# Fitting a nanobody to the helical face of a UrcA family protein

This site on a bacterial UrcA family protein posed a problem of mixed chemistry. Its helices displayed valine, leucine and methionine alongside acidic and small hydroxyl side chains. Covering nonpolar surface is generally favorable, but stripping water from a neighboring carboxylate is costly unless the binder supplies a polar partner.

Target sequence: MGRLAALMLVAAAIGTSPAQSSESWKRVVPFEQASAGAVDAAQAVIDAAGSEECLRGKLSNAIVRLSNSCDARGLTSTACVLASDIAGQDSQLSMGEMLSTSQALLRMLSDDTAAR

Starting nanobody (VHH): EVQLLESGGGEVQPGGSLRLSCAASGFTFDSYLMSWYRQAPGKQREWVSIIPPGYPPLYAESVKGRFTISRDNAKNTLYLQMSSLRAEDTAVYYCARFSIDGLGGSPGSKRYWGQGTLVTVKP

In silico complex, binder last:
Amino acid sequence: MGRLAALMLVAAAIGTSPAQSSESWKRVVPFEQASAGAVDAAQAVIDAAGSEECLRGKLSNAIVRLSNSCDARGLTSTACVLASDIAGQDSQLSMGEMLSTSQALLRMLSDDTAAR
Amino acid sequence: EVQLLESGGGEVQPGGSLRLSCAASGFTFDSYLMSWYRQAPGKQREWVSIIPPGYPPLYAESVKGRFTISRDNAKNTLYLQMSSLRAEDTAVYYCARFSIDGLGGSPGSKRYWGQGTLVTVKP
């Protein structure tokens, strides 16, 4: 239990990352909620259920939330890695890119659920 | 140590073809999502294509139908077959491996990059 050798300095350096100190809990939803939100946004894109700008906002927000929730739980599934890759990009997705990303996420998240 | 080395760039006429290669080492190549990015002068780096392990590739709209990403896991090599090249495809092309080590940290800086290979499409 006691991981203490020189550890207080090392543990402090490791355990005090700014991402966990004060604001991270306010930005992170449970993975199951983030996953459901990503499924909903991806399905809306596939169904063209809204304007392109509305769908872009919905999908972008869902991808960021999924990436953050994956990170918070240390998940490294293919869906998590893809979401984090897309969330880290500076440029907006075109409608065609949104469609292909949505199809990929739906399949990946379905596979993850079935594997549970 | 992760290393990525791009090759195959050069000058080509509009409508021409090139095949880029990325030799990878220092990691279990076949387990990782691999991607191509490009950066034209004065512009931000943008994704071109992504190949997730076990899933169909994804393409940027601007290259869909003209570029094909593939991987040869036996050779630890990622490829980008480019055809019907246009002037707007002129850029430095980068091979990238997504780093899962950085999921708990800052986004956007969590990829391993190669040095890049220049593709120039000249009229």
């Amino acid at each position: 239990m006691g991981r203490l050798a020189a550890l207080m300095l090392v543990a402090a350096a490791i355990g005090t990352s700014p991402a966990q100190s004060s604001e991270s809990w306010k930005r992170v939803v449970p993975f199951e909620q983030a996953s459901a939100g990503a499924v909903d946004a991806a399905q809306a894109v596939i169904d063209a259920a809204g304007s392109e700008e509305c769908l872009r906002g919905k999908l972008s927000n869902a991808i960021v939330r999924l990436s953050n929730s994956c990170d918070a739980r240390g998940l490294t599934s293919t869906a998590c890695v893809l979401a984090s890759d897309i969330a880290g990009q500076d440029s907006q997705l075109s409608m065609g890119e949104m469609l292909s990303t949505s199809q990929a996420l739906l399949r990946m998240l379905s596979d993850d659920t079935a594997a549970r | 140590e992760v290393q990525l080395l791009e090759s195959g760039g050069g000058e080509v006429q509009p409508g021409g073809s090139l095949r880029l290669s990325c030799a990878a080492s220092g990691f279990t190549f076949d387990s990782y999502l691999m991607s191509w990015y490009r950066q034209a002068p004065g512009k931000q780096r943008e994704w071109v294509s992504i190949i997730p392990p076990g899933y169909p590739p994804l393409y940027a709209e601007s290259v869909k139908g003209r570029f094909t990403i593939s991987r040869d896991n036996a050779k630890n090599t990622l490829y980008l077959q480019m055809s019907s090249l246009r002037a707007e495809d002129t850029a430095v092309y980068y091979c990238a491996r997504f780093s899962i080590d950085g999921l708990g940290g800052s986004p956007g800086s969590k990829r391993y990059w190669g040095q890049g290979t220049l593709v120039t499409v000249k009229p």

All structures and binding changes here were predicted by computation, not observed in experiments. Numbering runs sequentially along each chain and follows no antibody scheme. Each mutant was made from, and compared with, the best design up to that point, called the baseline.

## CDR2 and the nonpolar patch

The first mutant, L58Y/F98R, replaced the binder's Leu58, which lay against target Leu82, Ser100 and Ala104, and its CDR3 residue Phe98, which covered target Val81, Ser84 and Asp85. It was predicted to bind far more weakly, and no reliable complex emerged. Tyrosine may have been too bulky, or arginine a poor cover for valine despite the nearby acid.

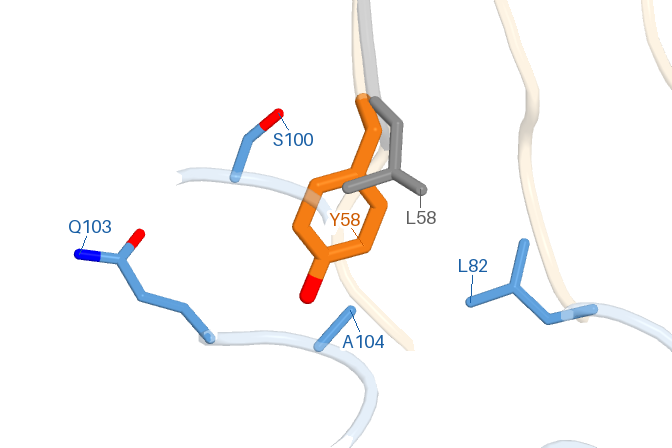
L58Y beside target Leu82, Ser100, Gln103 and Ala104, with the old side chain gray, the new one orange and target residues blue. Here and below, any dashes link polar atoms that lie close in one sampled model; the description keeps to bonds found in a majority of the models.

In Y55I/L103R, the binder gave up Tyr55, which rested on target Thr78, Arg107 and Met108 and hydrogen bonded to Asp111. It also lost Leu103 in CDR3, which only grazed the target. The predicted effect was strongly negative, with no trustworthy placement. Isoleucine lacks tyrosine's reach and hydroxyl, a plausible cause, although the arginine could have contributed.

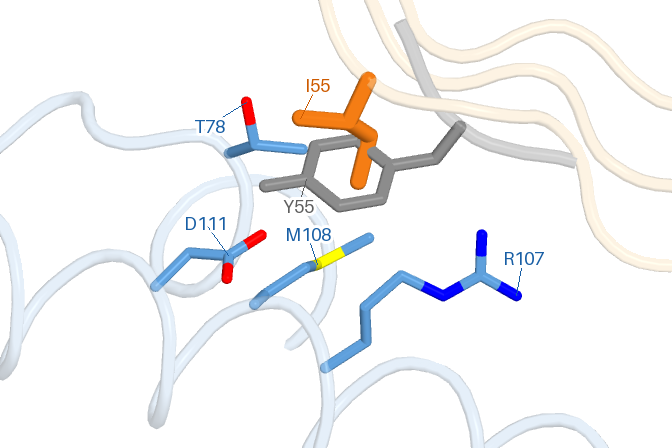
Y55I with target Thr78, Arg107, Met108 and Asp111.

P52V/Y55E changed the same tyrosine along with binder Pro52, which also touched target Met108. Much weaker binding was predicted, and the new contacts could not be established. Glutamate might have been repelled by target Asp111, while losing proline could have loosened CDR2.

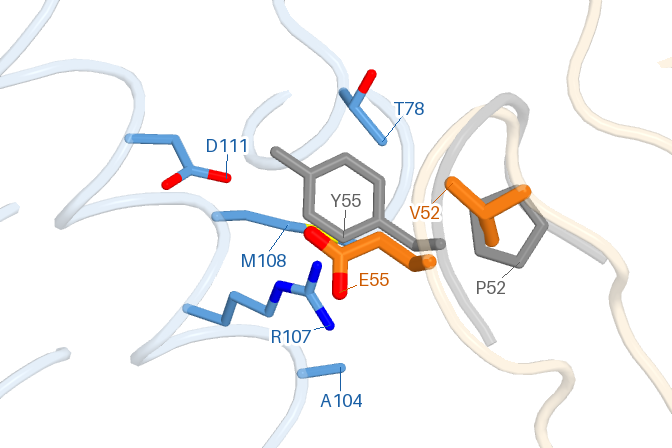
P52V and Y55E near target Thr78, Arg107, Met108 and Asp111.

Y55M/L58Y altered both the binder's ring on target Met108 and its leucine on target Leu82. This mutant was predicted to bind far more weakly and had no well-defined position on the target. Methionine kept nonpolar character but could not replace the hydroxyl, and a larger residue at 58 again risked crowding.

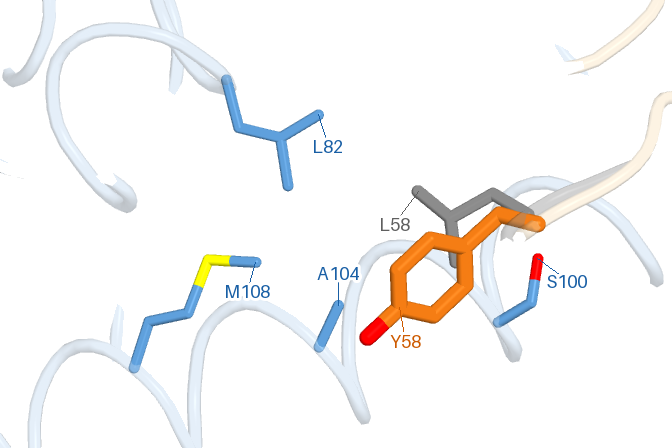
L58Y among target Leu82, Ser100, Ala104 and Met108.

The replacement I50A shortened a CDR2 side chain that made only light contact with target Leu82, Asp85, Ile86 and Gln89. Its predicted effect was large and negative, leaving no credible binding geometry. Such faint contacts did not explain the loss, though binder Ile50 may have propped up its neighbors at the interface.

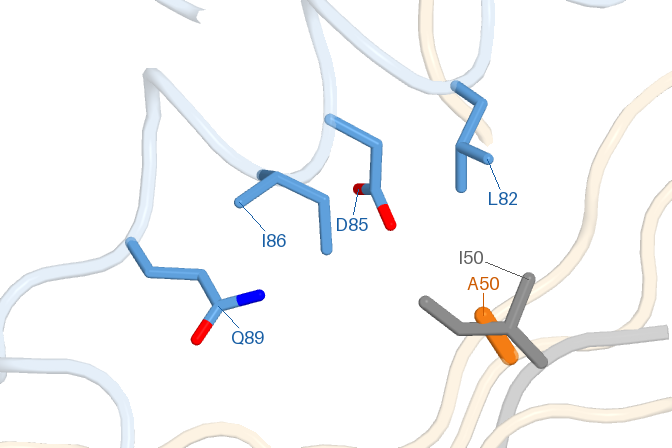
I50A with target Leu82, Asp85, Ile86 and Gln89.

Y55F/L58E removed the hydroxyl that bonded to target Asp111 and put an acid where leucine had met target Leu82 and Ala104. Binding was predicted to be far weaker, and the complex was poorly defined. Burying a carboxylate against nonpolar groups is usually expensive, but that cost could not be separated from the missing hydrogen bond.

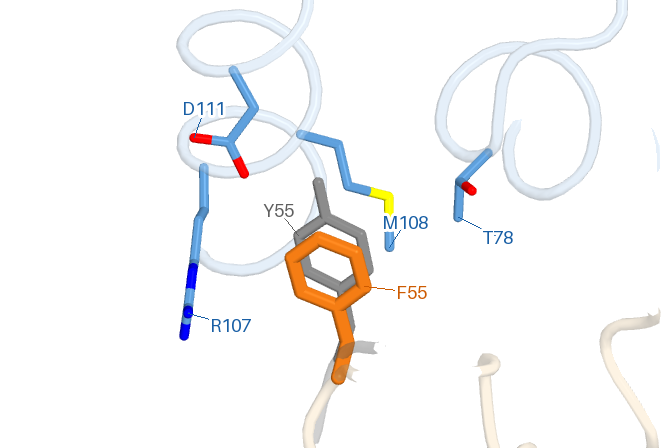
Y55F facing target Thr78, Arg107, Met108 and Asp111.

## The CDR3 flank and the central contacts

S106G/P107G changed two CDR3 residues that had no lasting contact with the target. The mutant was predicted to bind more tightly and became the baseline. Both glycines now brushed target Asp71, and binder Ile100 gained contact with target Cys80. A more flexible backbone probably let the loop settle closer, though neither glycine could be credited alone.

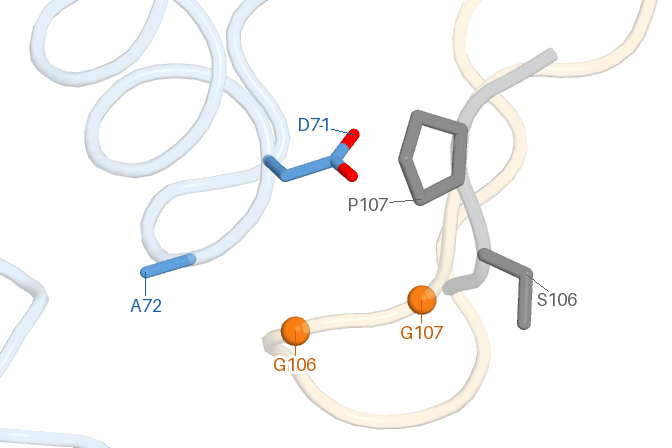
S106G and P107G near target Asp71 and Ala72.

L33F/G106S enlarged Leu33 in CDR1, which sat on target Val81 and Leu82, and restored serine beside target Asp71. The predicted effect was strongly negative, with no dependable arrangement to inspect. The ring may not have fitted the leucine's space, or serine may have restricted the loop.

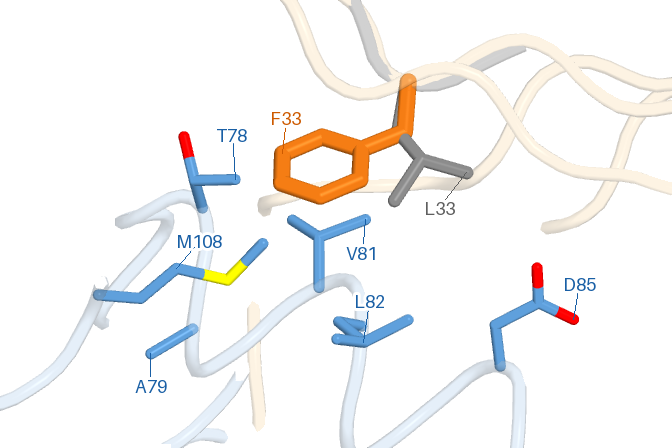
L33F with target Thr78, Val81, Leu82, Asp85 and Met108.

L33V/Y55F instead shortened that leucine and deleted the hydroxyl directed at target Asp111. The pair was predicted to bind much more weakly and could not be placed reliably. Both replacements were conservative, so the exact reach of the leucine, the tyrosine's hydrogen bond, or both seemed to matter.

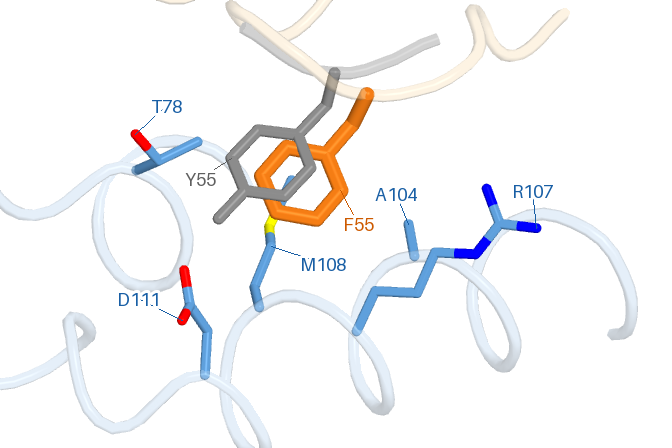
Y55F among target Thr78, Ala104, Arg107, Met108 and Asp111.

With L33E/P52R, charged residues took over the binder's contacts with target Val81, Leu82 and Met108. Far weaker binding was predicted, without a settled complex. Either charge would probably have had to shed water against nonpolar surface with little compensation.

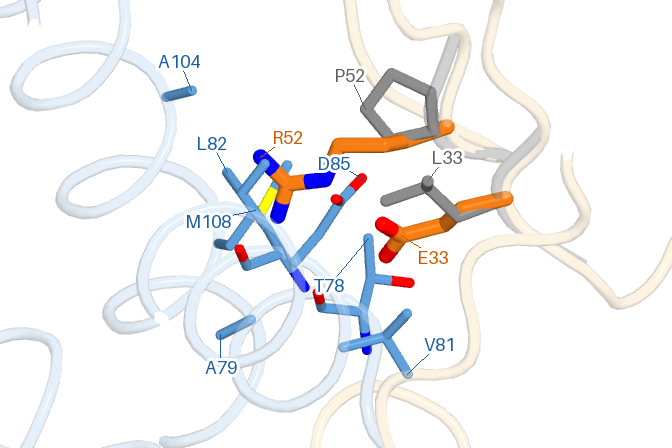
L33E and P52R beside target Val81, Leu82, Asp85 and Met108.

Y55F/G106E combined removal of the hydroxyl at target Asp111 with glutamate in place of a glycine that skimmed target Asp71. The predicted effect was again strongly negative, and the contacts were unresolved. Repulsion between acids was one possible cause. Every mutant containing Y55F had fared badly, but always with a second replacement present.

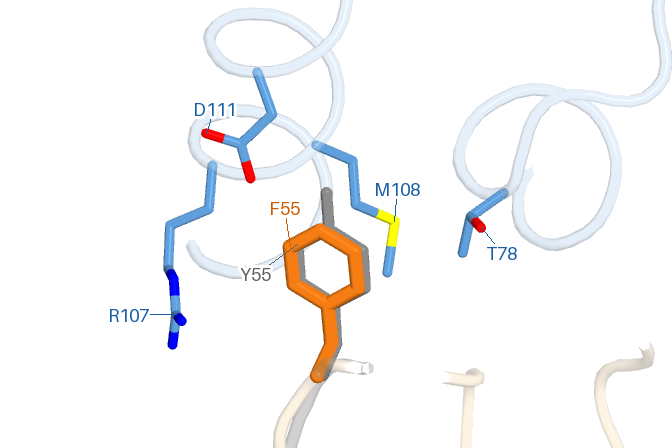
Y55F next to target Thr78, Arg107, Met108 and Asp111.

L58I/S109H reshaped the leucine lying on target Leu82 and Ser100 and enlarged a CDR3 serine in slight contact with target Asp71. This mutant was predicted to bind more weakly, and its placement was uncertain. Isoleucine branches closer to the backbone than leucine and may have fitted less well.

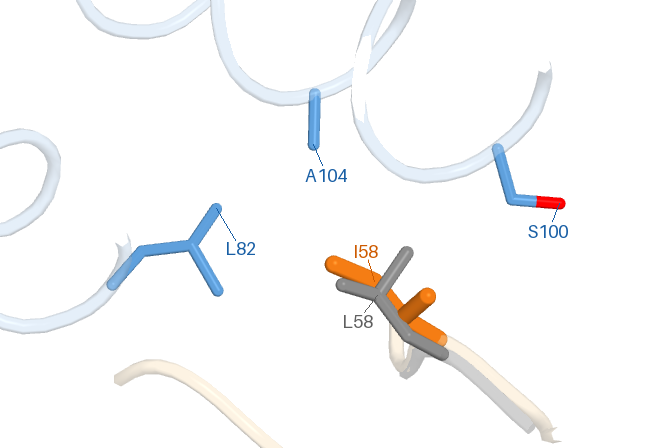
L58I with target Leu82, Ser100 and Ala104.

D30G/S109H paired the same serine replacement with a change at Asp30 in CDR1, which had no persistent target contact. The predicted effect was positive, and both replacements joined the baseline. Binder His109 lay against target Ser84, while Gly30 stayed out of contact. Histidine's longer reach may have helped, as might removing a negative charge from a binder facing an acidic site. The result also made L58I the likelier liability in the preceding mutant.

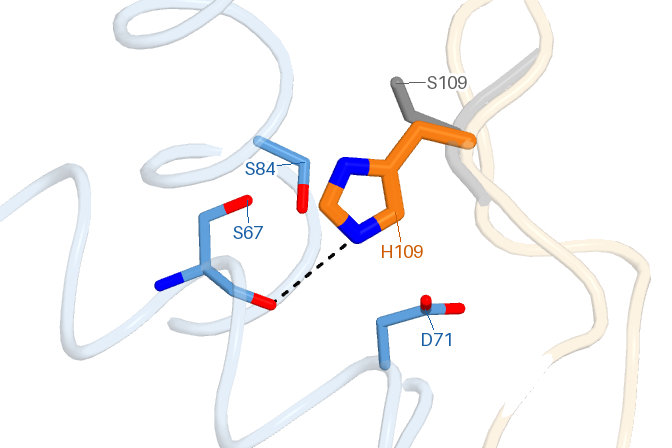
S109H near target Ser67, Asp71 and Ser84.

## CDR1 and CDR3 along the central helix

L33H put a polar ring in place of the leucine covering target Val81 and Leu82. The nanobody was predicted to bind more weakly. It adopted a different orientation, in which its His33 touched and hydrogen bonded to target Ser100. The new bond apparently did not repay the loss of the original nonpolar fit.

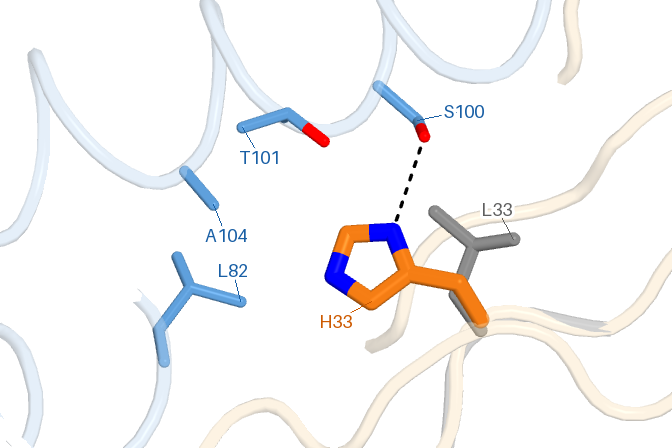
L33H with target Leu82, Ser100, Thr101 and Ala104.

I100F/G106L enlarged binder Ile100, which rested on target Cys80, and binder Gly106, which had no stable contact in this baseline. The predicted effect was large and negative. The new phenylalanine lay on target Asp71, Gly74 and Thr76, while the leucine found no partner. Binder Gln44 and Leu58 picked up target Asp90 and Ala104, respectively, but binder Phe98 lost target Asp85. The extra bulk may have displaced CDR3, trading central packing for peripheral contacts.

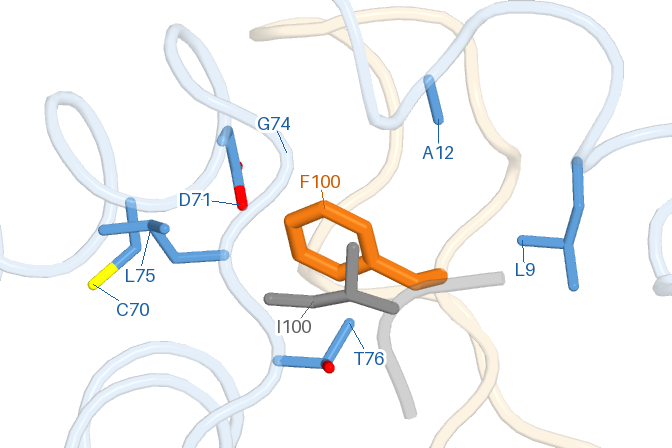
I100F beside target Cys70, Asp71, Gly74, Leu75 and Thr76.

F98H/G102S replaced the phenylalanine on target Ser84 and Asp85 and a CDR3 glycine with no regular target partner. It was predicted to bind far more weakly, and no convincing complex formed. As with arginine earlier, a polar residue at 98 may have been a poor substitute for the phenyl ring, although losing glycine could also have altered the loop.

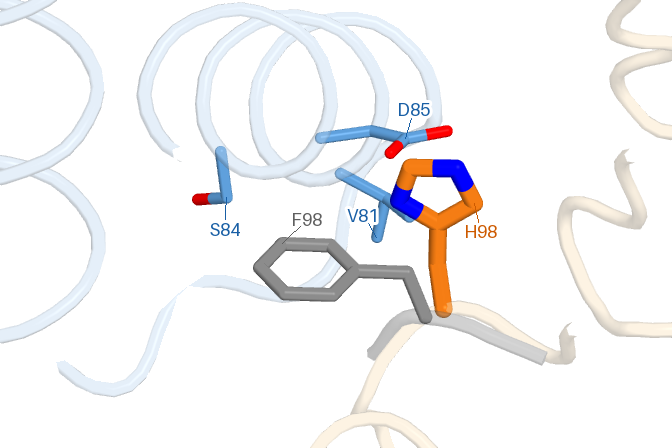
F98H facing target Val81, Ser84 and Asp85.

L103Y/R111K changed binder Leu103, then without a consistent contact, and binder Arg111, which formed a salt bridge with target Asp85 and hydrogen bonded to its backbone. Much weaker binding was predicted. The tyrosine reached target Thr76, but the lysine only grazed target Asp85, Gly88 and Gln89. Positive charge alone seemed insufficient, probably because arginine reaches farther and can donate hydrogen bonds in several directions.

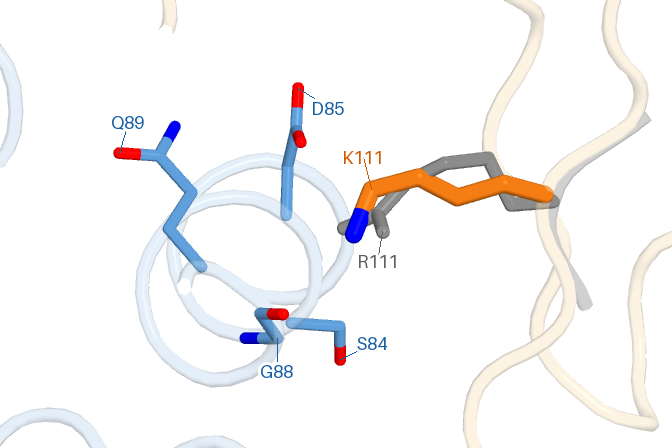
R111K with target Ser84, Asp85, Gly88 and Gln89.

Y55I/H109N exchanged the tyrosine spanning target Thr78, Arg107, Met108 and Asp111, together with the histidine on target Ser84. The predicted effect was strongly negative, with no reliable geometry. Smaller side chains may have fallen short at both sites.

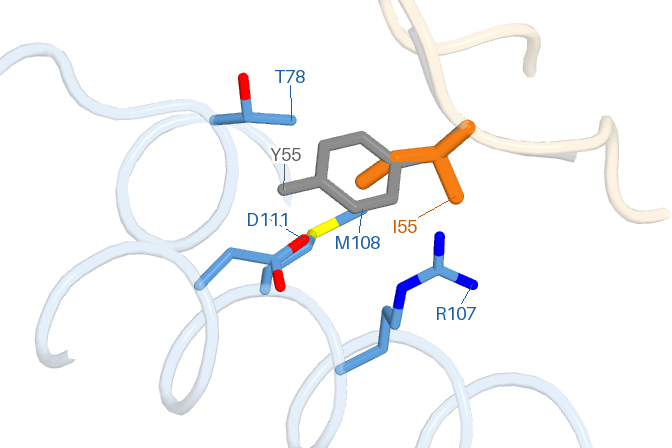
Y55I beside target Thr78, Arg107, Met108 and Asp111.

F29V trimmed a CDR1 phenylalanine that made no sustained contact with the target. This mutant was predicted to bind more tightly and became the baseline. The valine also stayed off the target, yet binder Leu33 gained contact with target Asp85, and binder Tyr37 and His109 gained hydrogen bonds to target Gln89 and Asp71, respectively. Binder Ile50 lost its packing against target Leu82. Residue 29 usually points into the nanobody fold, so an indirect adjustment of the loops was a plausible explanation.

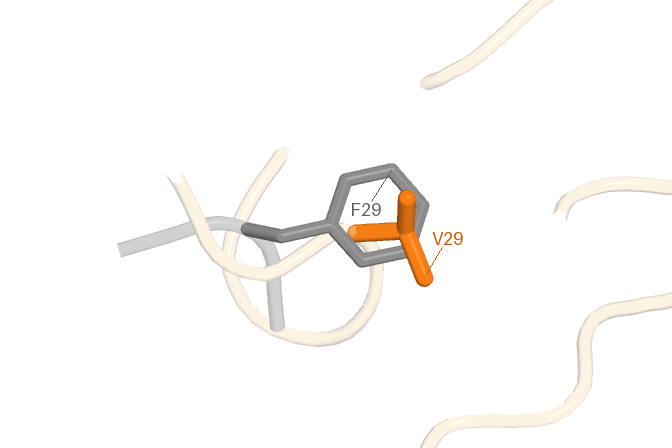
F29V, with no target residue close enough to be drawn.

## The assembled interface

The best design carried F29V/D30G/S106G/P107G/S109H. It was predicted to bind far more tightly than the start, with a confidently modelled interface.

Final sequence: EVQLLESGGGEVQPGGSLRLSCAASGFTVGSYLMSWYRQAPGKQREWVSIIPPGYPPLYAESVKGRFTISRDNAKNTLYLQMSSLRAEDTAVYYCARFSIDGLGGGGGHKRYWGQGTLVTVKP

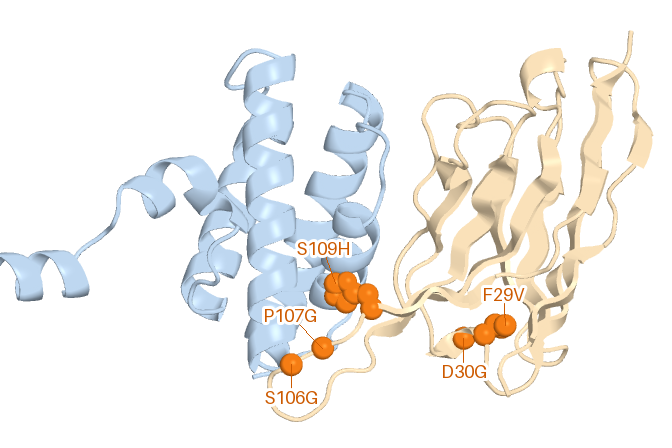
The whole final complex, with the target pale blue, the binder pale orange and side chains that differ from the start as orange spheres.

The predictions favored a closely fitted nonpolar center. On the binder, that meant Leu33 and Leu58 around target Leu82, Phe98 and Ile100 over target Val81, Pro52 on target Met108, and Ile50 retained as probable support.

Around that center, they favored specific partners for the target's acids: binder Tyr55 for Asp111, binder Arg111 for Asp85, and binder His109 for Asp71. Glycines at binder positions 106 and 107 suited the loop, with Gly106 bonding backbone to backbone with target Asp71, and valine was preferred to phenylalanine at 29. The framework added contacts through Tyr37, Trp47, Glu61 and Lys64, none of which was varied.

The predictions argued against charge, polarity or extra bulk in the nonpolar center, against shortening binder Ile50, and against assuming that phenylalanine could stand in for Tyr55 or lysine for Arg111. Most of these warnings came from paired replacements, so the firmest concerned I50A and L33H, each tested alone.